The target is glucose-inhibited division protein B from Chromatocurvus halotolerans, or possibly one domain of it: MRHAAIIVALLSLIACTGDNAADVTLAQLAAQQDDYAGRQVVVSGTLRSHPDPLHYWIEDDAYHRVELDFPGDLTGREGEPLTVRGRFRYQPDRGRSIKVVSLE

The starting binder was an antibody Fv with these heavy and light variable domains: VH: EVKLVESGGGLVQPGGSLRLACATSGFTFSKYAMSWVRQPPGKALEWLGFIWSKKYGETTEYSASVKGRFTISRDNSQSSLYLQMNTLRAEDSATYYCARDGGDTEEISGYWGQGTLVTVSA VL: DIVMTQSPSSLAVSAGEKVTMNCKSSQSVFGWSSERYYLAWYQQKPGQSPKLLIYWASTRQSGVPDRFTGSGSGTDFALTISSVQAEDLAVYYCKQTFPSTTFGGGTKLEIK

Co-folded model of the target and the binder:
Amino acid sequence: MRHAAIIVALLSLIACTGDNAADVTLAQLAAQQDDYAGRQVVVSGTLRSHPDPLHYWIEDDAYHRVELDFPGDLTGREGEPLTVRGRFRYQPDRGRSIKVVSLE
Amino acid sequence: EVKLVESGGGLVQPGGSLRLACATSGFTFSKYAMSWVRQPPGKALEWLGFIWSKKYGETTEYSASVKGRFTISRDNSQSSLYLQMNTLRAEDSATYYCARDGGDTEEISGYWGQGTLVTVSA
Amino acid sequence: DIVMTQSPSSLAVSAGEKVTMNCKSSQSVFGWSSERYYLAWYQQKPGQSPKLLIYWASTRQSGVPDRFTGSGSGTDFALTISSVQAEDLAVYYCKQTFPSTTFGGGTKLEIK
């Protein structure tokens, strides 16, 4: 992995330009939440919501979850698979959230 | 005055069906999500599911315990919420409450009905 | 699913005593978009439907006496009654609404 590590290190330096979101699963975000905190991610899950108060998250079949902080309208999309790009946020007392940049 | 009144409870045999109703008044029903919650005698509250307001397409979500057997519906013209219960089991015996969830402009709601008793027994 | 664990399951105290009961969630119930905990407390007196006491972890519902205080953060929450009165005989439930809706198992408060 010595040559692969060099390539990965160079790609990591290029990622400082803001182009490289990490492709992750909800399980990876749940297991490695401190490692991904503050990073740009692309992740998929099933859209869920609750009206009391109105809020949205995505989850997988094992119920790993991340809240969506999204200024747009998700009305009527509950139950859909959704791919989200944005900044992952985590704090122990606040849990996991993505400040959404785009839906893909 | 906000009012929620459940009806339709009673004695039913295992495998049977029952339809509960929740008549509402004192608020614009179509603007609120609504929940069903049950409580077996002497036991904890259990959320069963909810239905979204008209603005959000009136879609439903269910707890795993009742998914596939129970159906929540609403009739906004009658300001009424319904719970269709099929394939009833002894463990479905409980007092059933309707509750008003969040509205289109109101984030928190604390209104519950008085409950209606369902007894599933041979 | 998220698990809500209440403790103790029951307790008995004399009128005028301070009571604290606890609710622990298996996951965070904080909403980043709202900056609030989606955690509520309900009181259910014998033979009655539940009544909302506290929402957003620490906000009293209108008409709820000041002796009821909700507190906590992260996954650990508490309801405190600073001076228990005879009418506080009830089962107390916590509820979360992030992700879906889950009630705790309840804490039964008895007055000696």

Binder residues carry the prefix H: or L: and are numbered sequentially along each chain, not by an antibody scheme. Residues without a prefix belong to the target.

The site consisted of several strands and their loops. The heavy chain and CDR-L3 gathered around the stretch from H50 to H55, while CDR-L1 reached E67 and the region from R89 to S97. Nothing here was measured at the bench: every structure and outcome is a computed prediction. Each mutant was compared with its parent, the best design up to that point.

The first substitution, H:F50->V, shrank a CDR-H2 ring that rested against H50 and P51. It was predicted to be harmless but brought no gain, so the parent stayed. Valine kept P51 and let go of H50, and L:Y37 lost a hydrogen bond to the D93 backbone. Neither lost contact seemed essential.

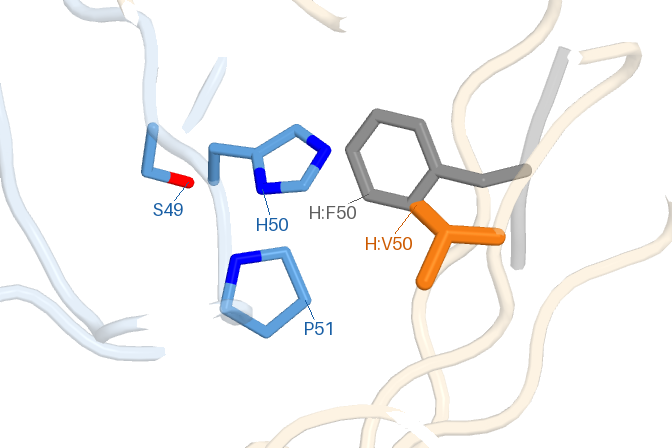
H:F50->V beside S49, H50 and P51, with the old side chain in gray, the new one in orange and target residues in blue. The close-ups each come from a single predicted structure, whose polar contacts are dashed; only those that persist from model to model count as bonds in the text.

L:G31->E replaced a CDR-L1 glycine that only grazed E67. This mutant came out far behind in the prediction, and the model could no longer place the binder with confidence. Glutamate may have been too large for the spot, and its charge would probably repel E67.

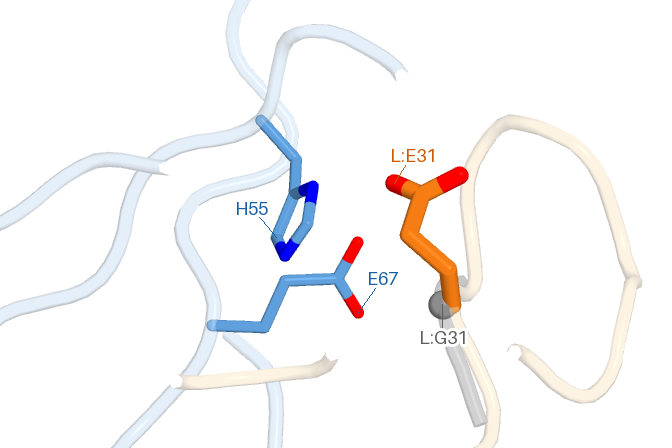
L:G31->E with target residues H55 and E67.

In CDR-H3, H:G102->R changed a glycine that made a backbone-to-backbone hydrogen bond with P51. The substitution was expected to hurt, and it left no reliable binding pose. Where main chains approach this closely, there may be little room for arginine.

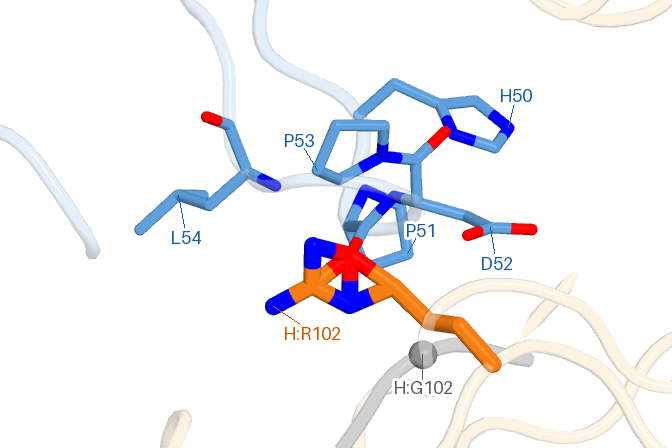
H:G102->R and the target stretch from H50 to L54.

L:G31->D put aspartate in place of the glycine at the edge of E67. It was predicted to be very harmful, with the binder's placement again uncertain. Shortening the acid had not helped, presumably because it still brought bulk and negative charge close to E67.

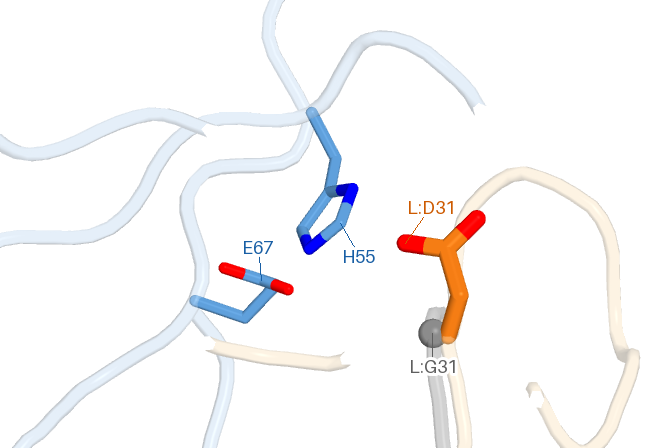
L:G31->D near H55 and E67.

H:Y56->W enlarged a CDR-H2 ring lying on L54 and T75. The mutant came out level with the parent in the prediction and was not kept. Tryptophan added contacts with the target's Y56 and L74, but H:E61 drew near the like-charged E78, and H:G102, H:E107 and L:Y37 lost contacts. The gains and losses may have cancelled.

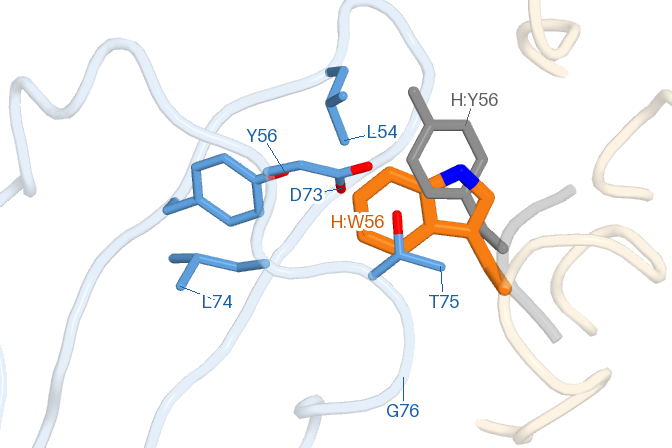
H:Y56->W among target residues L54, Y56, L74 and T75.

Next came H:D101->L, at a CDR-H3 aspartate that sat against another acid, D52. This was predicted to be very helpful, and the mutant became the parent. Leucine still leaned on D52, but carried no charge. H:G102 gained a backbone hydrogen bond to D52 and L:S100 one to H50, while H:I108 replaced H:E107 against P53 and L:Y37 lost its bond to D93. Relief of charge repulsion was the likeliest reason for the gain.

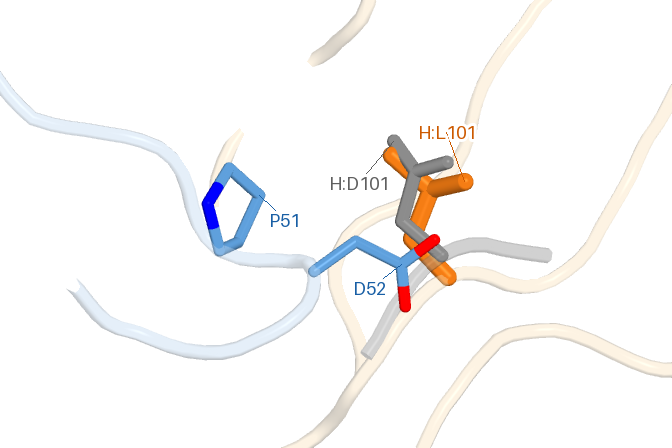
H:D101->L next to P51 and D52.

L:F30->K exchanged a CDR-L1 ring that lay against R94 for a lysine. The change was expected to hurt badly, and no dependable pose emerged. An aromatic face is a good partner for arginine, whereas lysine probably gave up that packing and set one positive charge against another.

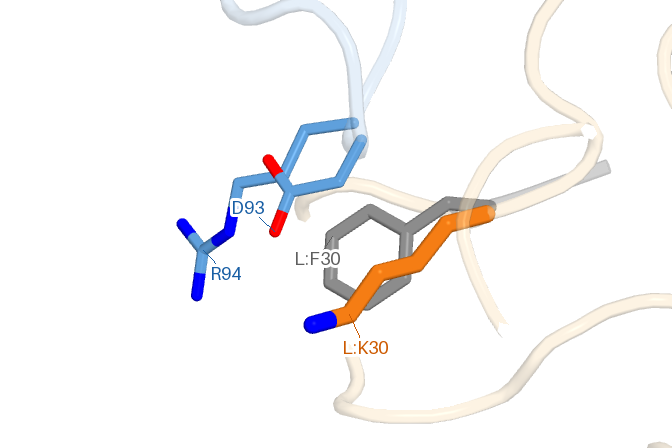
L:F30->K alongside D93 and R94.

H:Y56->R revisited the tyrosine on L54 and T75. The prediction showed no real difference, and the parent was retained. Arginine kept both contacts and hydrogen-bonded to the target's Y56 and T75. H:L101 also reached P51, although H:G102 and H:I108 lost contacts with D52. With three large residues faring alike, the position looked tolerant.

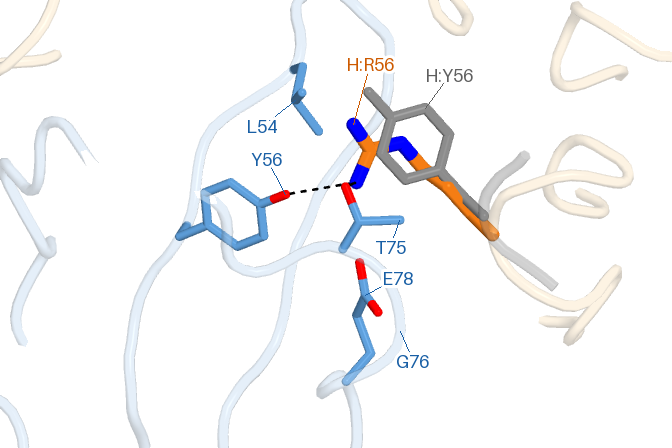
H:Y56->R with target residues L54, Y56, T75 and E78.

H:I108->L moved the branch point of a CDR-H3 side chain touching D52 and P53. It was expected neither to help nor to hurt, and was set aside. Leucine merely brushed D52, suggesting that the isoleucine's packing contributed little.

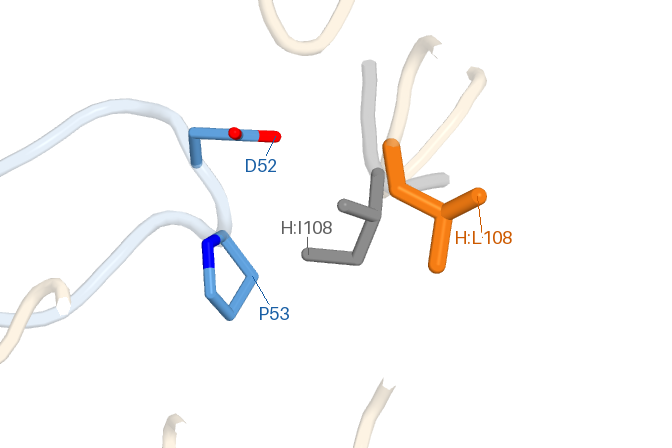
H:I108->L beside D52 and P53.

L:G31->S gave a small polar side chain to the glycine skirting E67. This mutant came out ahead in the prediction and took over as the parent. Serine hydrogen-bonded to E67, while L:S33 gave up its side-chain bond to that residue. L:T97 packed against D52 and L:P99 gained a backbone bond to H55, as H:G102 and H:I108 lost contacts with D52. A compact, uncharged hydroxyl apparently suited a spot where the acids had not fitted.

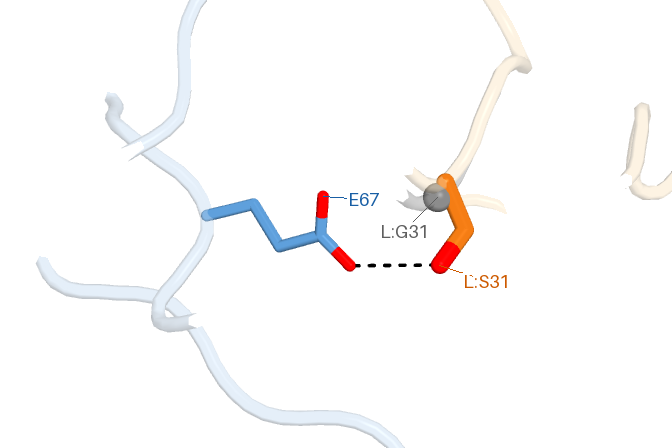
L:G31->S and target residue E67.

H:G103->V altered a CDR-H3 glycine whose backbone was hydrogen-bonded to that of P51 in this parent. The predicted effect was neutral, so the glycine stayed. Valine made no lasting contact with the target, which suggested that the bond was dispensable.

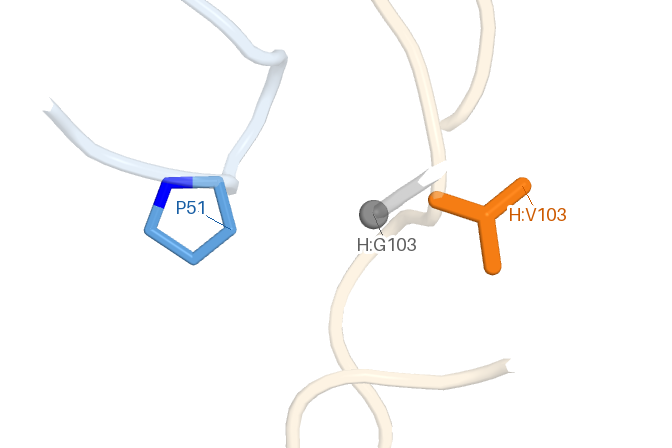
H:G103->V near P51.

In CDR-H1, H:A33->V enlarged an alanine touching P51. It was predicted to be harmless, with no advantage to carry forward. Valine stayed on P51, L:S33 regained its bond to E67, and H:S109 lost one to D52. The extra bulk seemed to fit without adding anything useful.

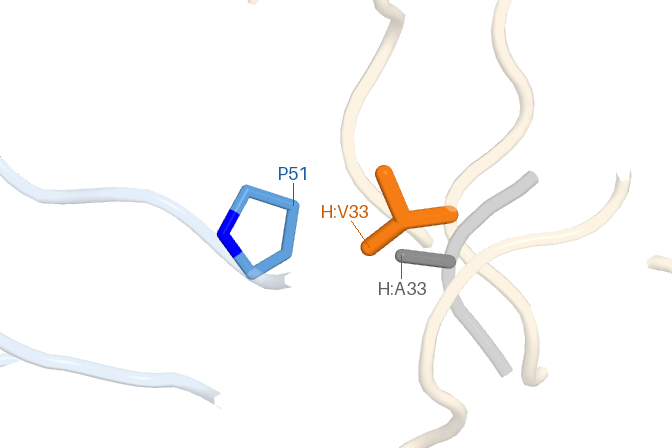
H:A33->V against P51.

L:S31->N swapped the serine bonded to E67 for another neutral hydrogen-bond donor. The mutant fell far behind in the prediction. Yet asparagine kept the bond, and packing was gained between L:W32 and E67 and between L:T97 and H50, so the contacts did not explain the drop. Size was one possibility, since everything larger than serine had fared poorly here.

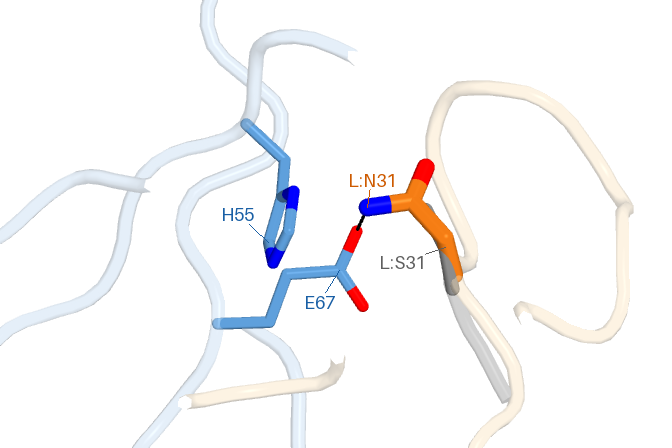
L:S31->N with H55 and E67.

L:P99->Y replaced a CDR-L3 proline that lay against W57 and R65 and made a backbone hydrogen bond to H55. It was predicted to be helpful and was adopted into the parent. Tyrosine kept both packing partners and hydrogen-bonded to the E67 backbone, while L:F98 picked up a backbone bond to H55. L:T97 shifted its packing from D52 to H50, and H:G102 displaced H:S109 as a partner for D52. The ring probably suited the flat faces of tryptophan and arginine while carrying its hydroxyl within reach of the strand.

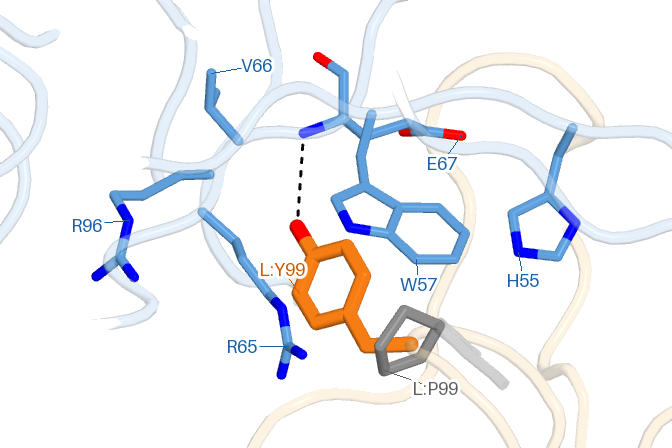
L:P99->Y among H55, W57, R65 and E67.

L:Y99->K changed that tyrosine, with its contacts to W57, R65 and the E67 backbone, to lysine. This was expected to do serious harm, and tyrosine remained. Lysine still touched W57 and R65 and formed a salt bridge with E59, but the E67 bond disappeared, as did backbone bonds from L:T97 to H55 and from H:G102 to D52. The salt bridge may not have made up for losing the ring and placing a positive charge beside R65.

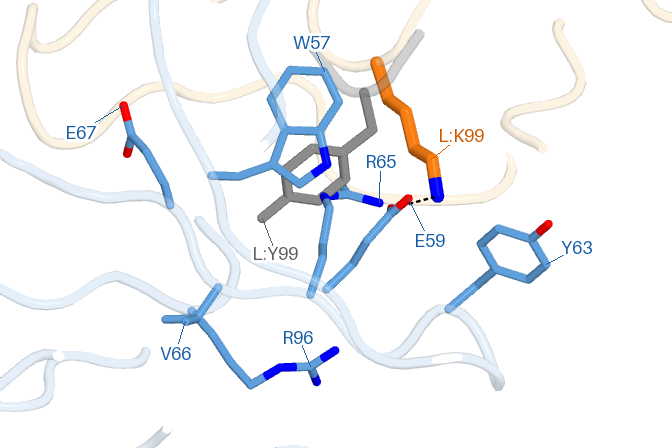
L:Y99->K with W57, E59, R65 and E67.

The best design was H:D101->L/L:G31->S/L:P99->Y, which came out far ahead of the start in the prediction and had a confidently modelled interface: VH: EVKLVESGGGLVQPGGSLRLACATSGFTFSKYAMSWVRQPPGKALEWLGFIWSKKYGETTEYSASVKGRFTISRDNSQSSLYLQMNTLRAEDSATYYCARLGGDTEEISGYWGQGTLVTVSA VL: DIVMTQSPSSLAVSAGEKVTMNCKSSQSVFSWSSERYYLAWYQQKPGQSPKLLIYWASTRQSGVPDRFTGSGSGTDFALTISSVQAEDLAVYYCKQTFYSTTFGGGTKLEIK

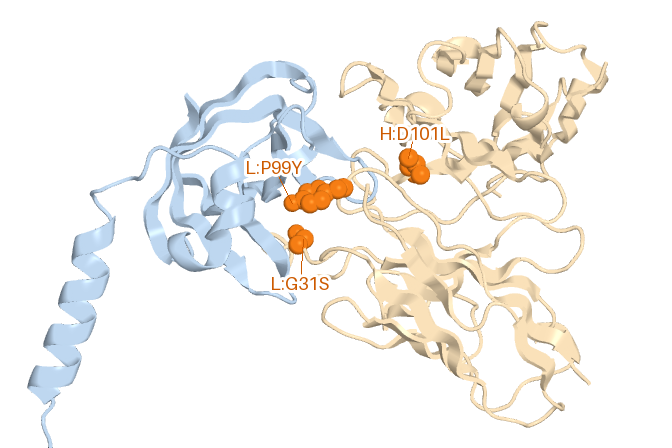
The final complex, with the target in pale blue, the binder in pale orange and the substituted side chains as orange spheres.

Against this target, the predictions favor an uncharged residue such as leucine at H:101 beside D52, a small hydroxyl at L:31 for E67, and tyrosine at L:99 over W57 and R65. They also favor keeping the ring at L:30 against R94 and the glycine at H:102. In the model, H:W52 covered P51 and its neighbors, L:W32 lay across the R89 to S97 region, L:K95 paired with D52, and L:T97 and L:F98 held H55, though none of these was varied. Positions H:33, H:50, H:56, H:103 and H:108 accepted the substitutions tried without improving.

The predictions argue against acids facing D52 or E67, lysines facing R94 or R65, arginine at H:102, and side chains larger than serine at L:31. Matching local charge and size appeared to matter more than simply adding contacts.